Engineer: The target is a GrdX family protein with this sequence: MNYVVLTNNPLTKQLVEEKTSHELQFIDGSVQAVLSKCEERFSKGNHFLAADPMGGRRARPFPYLTIILEKGKDAALEDWERIADYSVLNGKRIDKYINNSERLNEDFRILDYSLTKTALKL

The starting binder is a nanobody: QVQLVESGGGLVQAGGSLRLSCAASGFSSNRVYTHWYRQAPGKEREWVAAINGVNGSTHYADSVKGRFTISRDNAKNTVYLQMNSLKPEDTAVYYCNVLGRDSSGQAGDYWGQGTQVTVSS

Modelled complex:
Amino acid sequence: MNYVVLTNNPLTKQLVEEKTSHELQFIDGSVQAVLSKCEERFSKGNHFLAADPMGGRRARPFPYLTIILEKGKDAALEDWERIADYSVLNGKRIDKYINNSERLNEDFRILDYSLTKTALKL
Amino acid sequence: QVQLVESGGGLVQAGGSLRLSCAASGFSSNRVYTHWYRQAPGKEREWVAAINGVNGSTHYADSVKGRFTISRDNAKNTVYLQMNSLKPEDTAVYYCNVLGRDSSGQAGDYWGQGTQVTVSS
């Protein structure tokens, strides 16, 4: 199984590099920057979602996002819809998290790391 | 019934400009994901540009960045590709591709007929 991991979370970057041979693209930027890179991969083709970034989970680790892609076929409409839904959710939440304390952001880095570890079955 | 109608192709001198249009009908909403592709003789089809109808995000192939601009007019359900500083290497049939849901909610991957762009040196 050869995943492509897009993340803005340095803890998740470390997890993927140390514990897997998956391809990693680290985005030093916002949730929107991660989503934009995902859309770029979809547009170039041969990439699709391996996991739903919404995942049925109620807690979201804003301002961090990790997207897990698989190669082998083009993204379906449903993959695009999931990314668009996340983009809308991020837009609605940006005022709530833009002023997070560093301690809170540390907790969200750990949450995103934990969600990613589960999704990769590590 | 989904229909895509491409227009705006033609013959142009190097350094010139063209604007392609992809007019769409039959989708249930403006939540669509539109791409332009091109295929030159003897070559594989190549992705050119994309626009996300939900959030307006745009993406470009490296070969066209800074020269081409993709845009959408939601009132007309039309996506445009503004092509500036055209080069002979841009000569191709350009195709509009749209991912979206039809009036019954069925997901689909739709293609236009293609429009020829020829750039003379």

Where do they meet?

Analyst: All structures and outcomes here are computed from modelled interfaces, not measured. Numbering is sequential along each chain, with no antibody scheme. The site is mostly helical. Target Glu39 and Ser43 lie in one stretch, while another mixes hydrophobic Leu77, Trp80 and Ala84 with acidic Glu78, Glu81 and Asp85. Each round changes the best binder so far, called the reference.

Engineer: In CDR3, binder Gly100 grazes target Leu77, while binder Arg101 rests on it and forms salt bridges with target Glu78 and Glu81. Assume p.Gly100Ala + p.Arg101Gln is introduced. Is binding predicted to drop?

Analyst: Yes, it is predicted to drop sharply, and no reliable pose emerges. Neutral glutamine cannot form salt bridges, a plausible cause, though alanine may also restrict the loop.

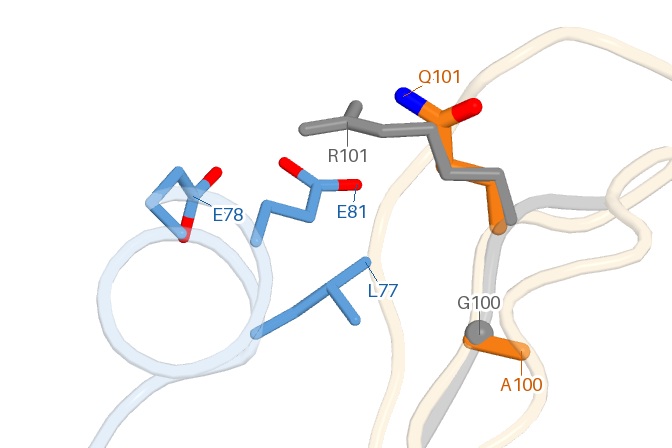
Binder p.Gly100Ala + p.Arg101Gln is laid onto the earlier pose, with old side chains gray, new ones orange, and target Leu77, Glu78 and Glu81 blue. These views use one predicted model apiece and draw its polar contacts as dashes; the discussion ignores those that don't recur across predictions.

Engineer: Binder Leu99 skims target Ala75, Leu77 and Trp80. Tell me whether p.Leu99Met + p.Arg101Gly, replacing that same bridging arginine, improves affinity.

Analyst: No, predicted affinity drops steeply. The binder cannot be placed with confidence. Glycine removes both charge and packing, which probably outweighs the conservative methionine swap.

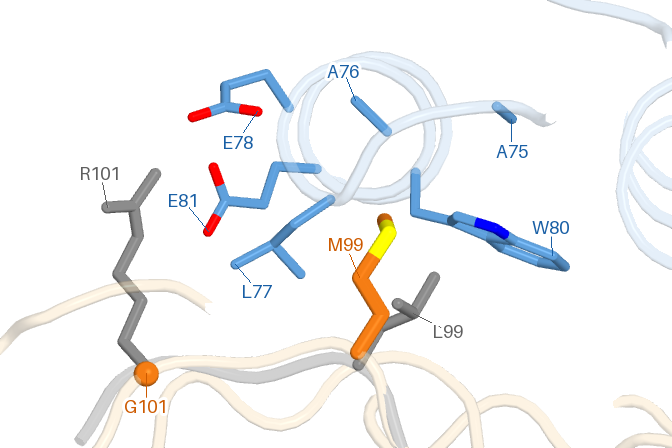
Binder p.Leu99Met + p.Arg101Gly is overlaid on the earlier pose near target Leu77, Glu78, Trp80 and Glu81.

Engineer: Binder Ala107, also in CDR3, lies against target Leu77, which binder Leu99 only brushes. Is the binder worse after p.Leu99Arg + p.Ala107Pro?

Analyst: No, it is predicted to bind better, and becomes the reference. Both positions keep their contacts, so these don't explain the gain. Proline may stiffen the loop, or arginine may suit the acidic surroundings.

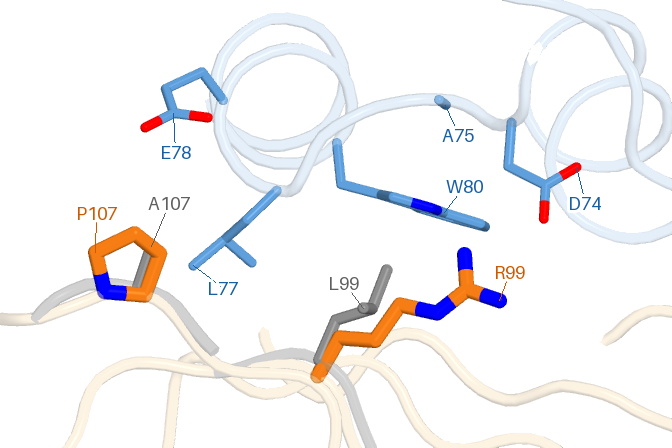
Binder p.Leu99Arg + p.Ala107Pro appears with target Asp74, Ala75, Leu77, Glu78 and Trp80.

Engineer: In CDR1, binder Tyr33 nestles against target Leu77, Trp80, Glu81 and Ala84, and binder Pro107 shares that leucine. Is binding diminished in the p.Tyr33His + p.Pro107Ala variant?

Analyst: Yes, predicted binding is greatly diminished. Alanine still meets target Leu77, but histidine keeps only target Trp80, and binder His35 loses its hydrogen bond to target Ser43. The smaller, more polar ring probably covers this patch poorly, though losing proline may contribute.

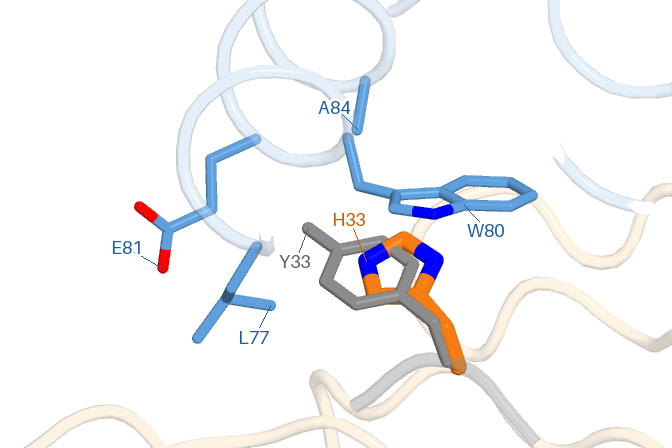
Binder p.Tyr33His appears with target Leu77, Trp80, Glu81 and Ala84.

Engineer: In CDR2, binder Val54 touches target Ala84. Assume p.Val54Met + p.Arg101Trp replaces it and the arginine bridging the target glutamates. Is binding predicted to drop?

Analyst: Yes, it is predicted to drop. The pose shifts, with both new residues against target Ala84 and tryptophan also against target Glu81. Binder Tyr33 trades target Leu77 and Glu81 for Glu39, which loses its hydrogen bond to binder Asn55. New packing apparently fails to make up for the salt bridges.

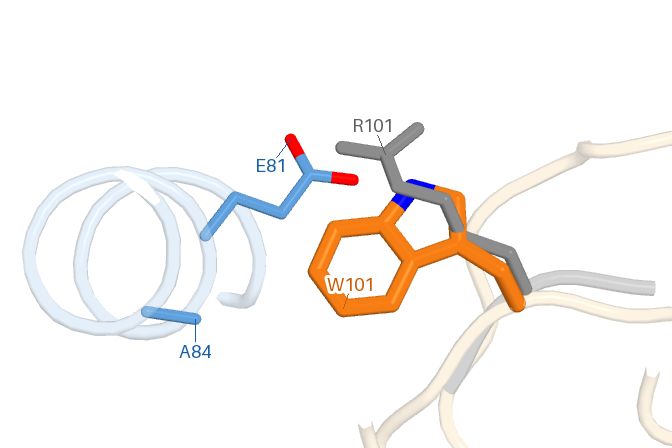
Binder p.Arg101Trp appears with target Glu81 and Ala84, the old binder laid onto the new pose.

Engineer: Binder Arg31, in CDR1, forms a salt bridge with target Asp85, while binder Arg99 grazes target Ala75, Leu77 and Trp80. Does p.Arg31Gln + p.Arg99Ser improve affinity?

Analyst: No, computed affinity falls heavily, with no dependable pose. Removing positive charge beside an acidic surface is a likely cause, but neither change is isolated.

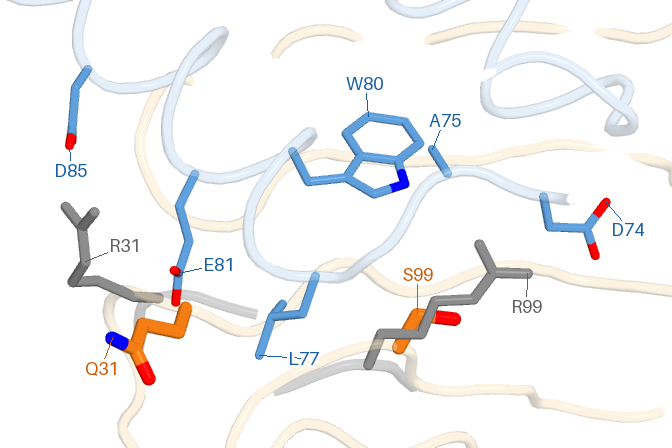
Binder p.Arg31Gln + p.Arg99Ser is overlaid on the earlier pose near target Asp74, Leu77, Trp80 and Asp85.

Engineer: Starting from those same arginines and contacts, is the binder worse than the reference after p.Arg31Tyr + p.Arg99Thr?

Analyst: Yes, it is predicted to bind far worse. Its placement is again uncertain. Tyrosine offers bulk but no charge to pair with target Asp85, and threonine is neutral too, consistent with the same explanation.

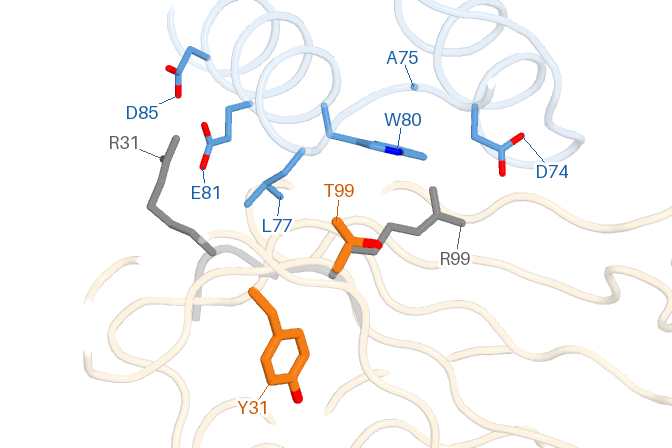
Binder p.Arg31Tyr + p.Arg99Thr is overlaid on the earlier pose near target Asp74, Leu77, Trp80 and Asp85.

Engineer: Binder Asn52, in CDR2, sits against target Glu39 and hydrogen-bonds to it. Is binding diminished with p.Asn52Asp + p.Arg99Trp, which also replaces the lightly touching arginine?

Analyst: Yes, modelled binding is severely diminished, and no pose is convincing. Aspartate probably repels target Glu39, while tryptophan removes a positive charge and may crowd the loop.

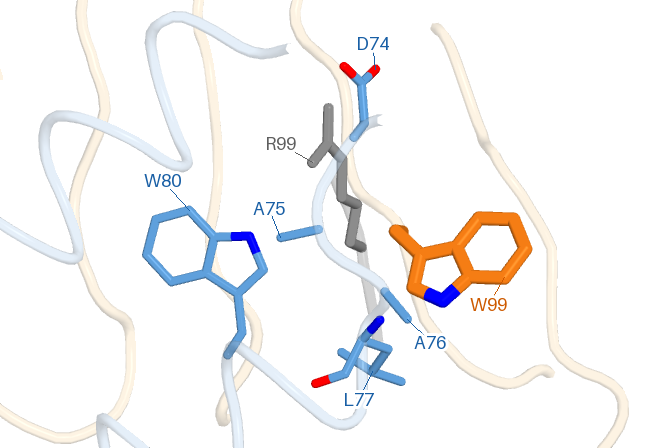
Binder p.Arg99Trp is overlaid on the earlier pose near target Asp74, Ala75, Leu77 and Trp80.

Engineer: Assume p.Asn52Ser + p.Arg99Pro instead replaces that partner of target Glu39 and the same arginine. Is binding predicted to drop?

Analyst: Yes, a large drop is predicted, again without a trustworthy pose. Serine may fall short of the glutamate, and proline may distort the backbone. These recent losses all remove binder Arg99, suggesting it matters, but always alongside another change.

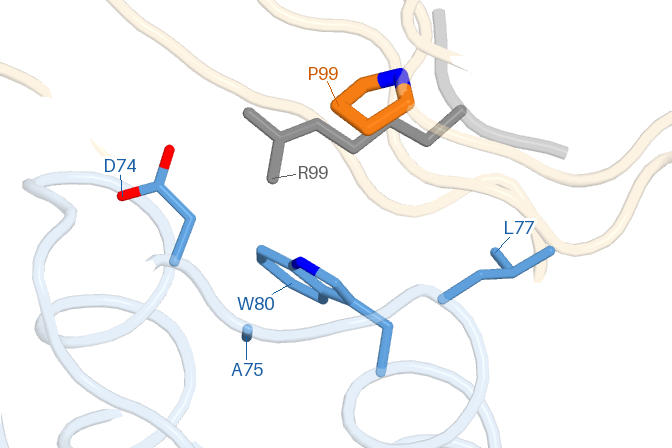
Binder p.Arg99Pro is overlaid on the earlier pose near target Asp74, Ala75, Leu77 and Trp80.

Engineer: Binder Ser57, in CDR2, hydrogen-bonds to target Glu39, and binder Tyr33 covers the patch around target Trp80. Tell me whether p.Tyr33Phe + p.Ser57Arg improves affinity.

Analyst: Yes, predicted affinity improves, and both changes join the reference. Phenylalanine keeps tyrosine's contacts, so the hydroxyl seems dispensable. Arginine lies along target Ser36 and Glu39, forms a salt bridge with the latter and hydrogen-bonds to target Gln32, although binder Asn55 loses packing against target Ser87. Arginine's reach and charge could explain the gain, but either change may contribute.

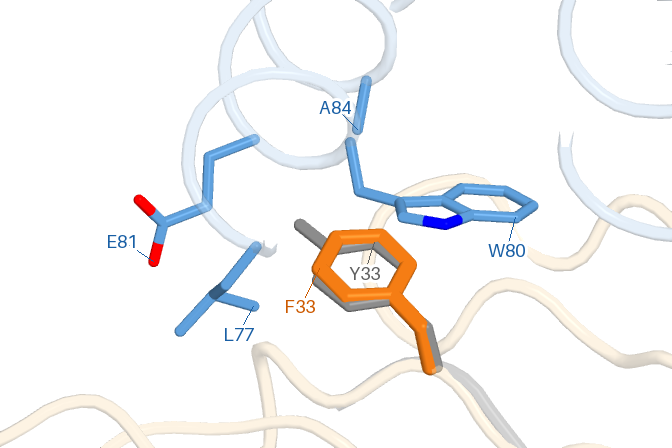
Binder p.Tyr33Phe appears with target Leu77, Trp80, Glu81 and Ala84.

Engineer: Binder Arg99 now skims target Asp74, Leu77 and Trp80, and binder Arg101 still pairs with target Glu78 and Glu81. Is the binder worse after p.Arg99Glu + p.Arg101Asn?

Analyst: Yes, it is expected to bind far worse. It adopts a different pose, with glutamate against target Leu111 and asparagine against target Leu115 and Thr118, hydrogen-bonding to the Leu115 backbone. The more negative loop is probably repelled from the original acidic patch.

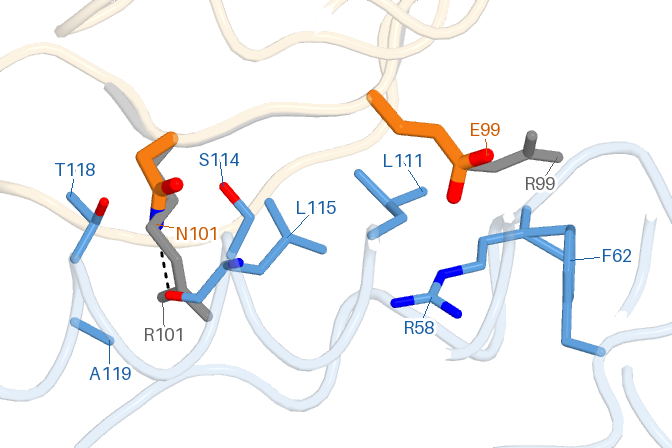
Binder p.Arg99Glu + p.Arg101Asn appears with target Leu111, Leu115 and Thr118, the old binder laid onto the new pose.

Engineer: Binder Val54 meets target Ala84, and binder Pro107 meets target Leu77. Is binding diminished in the p.Val54Ile + p.Pro107Ile variant?

Analyst: No, predicted binding is about the same, and the reference stays. Each isoleucine keeps its predecessor's contact, although binder Arg101 loses its salt bridge to target Glu78. Both spots seem to accept a moderately sized aliphatic group.

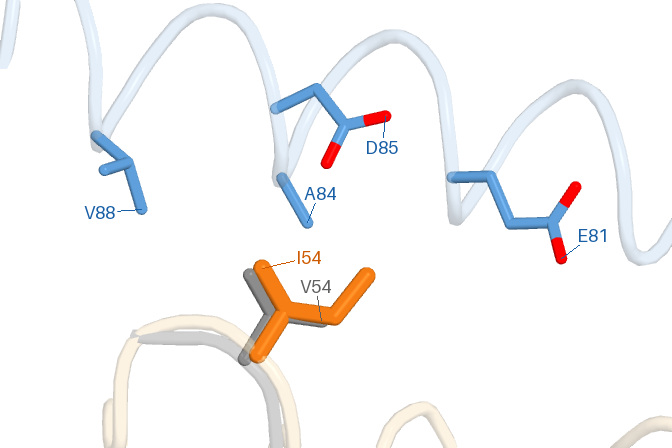
Binder p.Val54Ile appears with target Glu81, Ala84, Asp85 and Val88.

Engineer: Binder Arg57 spans target Gln32, Ser36 and Glu39. Assume p.Arg57Asn + p.Pro107Tyr replaces it and the proline beside target Leu77. Is binding predicted to drop?

Analyst: Yes, it is predicted to drop. Asparagine touches and hydrogen-bonds to target Glu39, but lacks the salt bridge and arginine's other partners. Tyrosine retains target Leu77, and binder Asn55 regains packing against target Ser87. Lost reach and charge may be responsible, as may tyrosine's bulk.

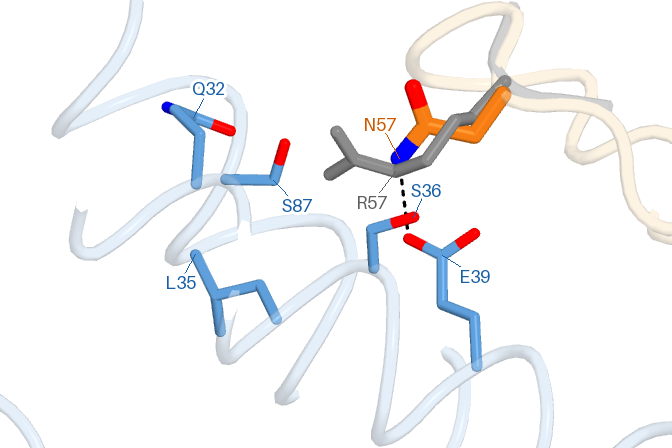
Binder p.Arg57Asn appears with target Gln32, Leu35, Ser36, Glu39 and Ser87.

Engineer: Binder Arg101 and Pro107 both lean on target Leu77, with the arginine also bridging target Glu78 and Glu81. Does p.Arg101Lys + p.Pro107Phe improve affinity?

Analyst: No, computed affinity drops. Phenylalanine keeps the leucine contact, but lysine merely brushes target Glu81. Charge alone seems insufficient without arginine's broad guanidinium group, though an aromatic ring at binder position 107 could also carry a cost.

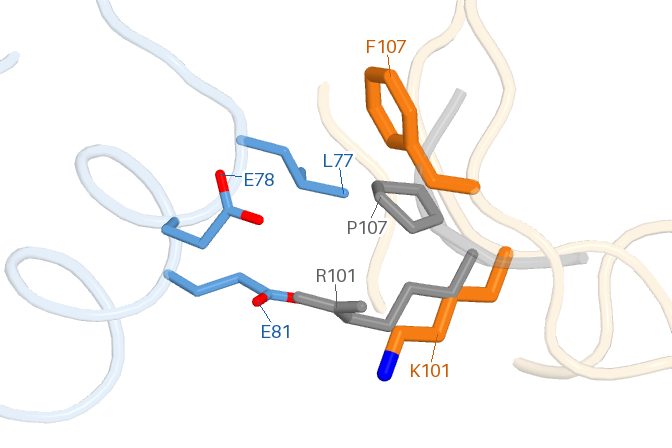
Binder p.Arg101Lys + p.Pro107Phe appears with target Leu77, Glu78 and Glu81.

Engineer: Binder Asn55, in CDR2, hydrogen-bonds to target Glu39 and Ser87, while binder Gly100 grazes target Leu77. Is the binder worse after p.Asn55Arg + p.Gly100Gln?

Analyst: Yes, it is predicted to bind far worse. Arginine only skims target Gln32, Ser87 and Gly91, and glutamine scarcely meets target Leu77. Binder Arg57 gains a hydrogen bond to target Ser87, but binder His35 loses its bond to target Ser43, and binder Phe33 loses target Leu77 and Glu81. The longer side chains may unsettle the fit despite the added positive charge.

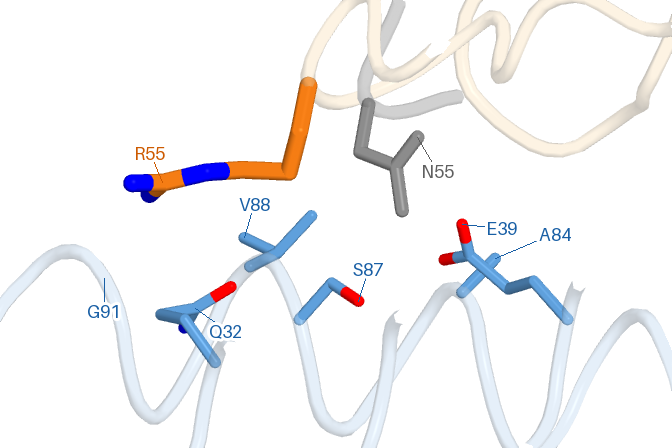
Binder p.Asn55Arg appears with target Gln32, Glu39, Ser87 and Gly91.

Engineer: Which design is best overall?

Analyst: The one carrying p.Tyr33Phe + p.Ser57Arg + p.Leu99Arg + p.Ala107Pro. It is predicted to bind far better than the start, with a confidently modelled interface.

Its sequence is: QVQLVESGGGLVQAGGSLRLSCAASGFSSNRVFTHWYRQAPGKEREWVAAINGVNGRTHYADSVKGRFTISRDNAKNTVYLQMNSLKPEDTAVYYCNVRGRDSSGQPGDYWGQGTQVTVSS

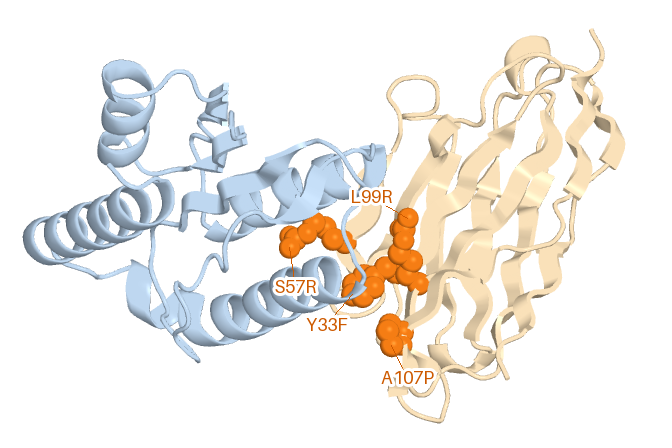
The whole final complex shows the target in pale blue and the binder in pale orange, with side chains that differ from the start as orange spheres.

Engineer: What does this target want from a binder?

Analyst: The predictions favor an aromatic core flanked by well-placed arginines. Binder Phe33 covers target Leu77, Trp80, Glu81 and Ala84. Binder Arg31 pairs with target Asp85, binder Arg57 with target Glu39, and binder Arg101 with target Glu78 and Glu81. Binder Arg99 seems worth keeping despite its light contact.

They also favor short hydrogen-bonding asparagines at binder positions 52 and 55, modest aliphatic residues at 54 and 107, and glycine at 100. Binder His35, Trp47 and His59 support the interface around target Glu39 and Ser43, but are never varied.

The predictions argue against removing those arginines, even for lysine at binder position 101, or putting acids at 52 or 99, histidine at 33, or bulky groups at 55, 100 or 107. Since the changes all come in pairs, each single-position preference remains an inference.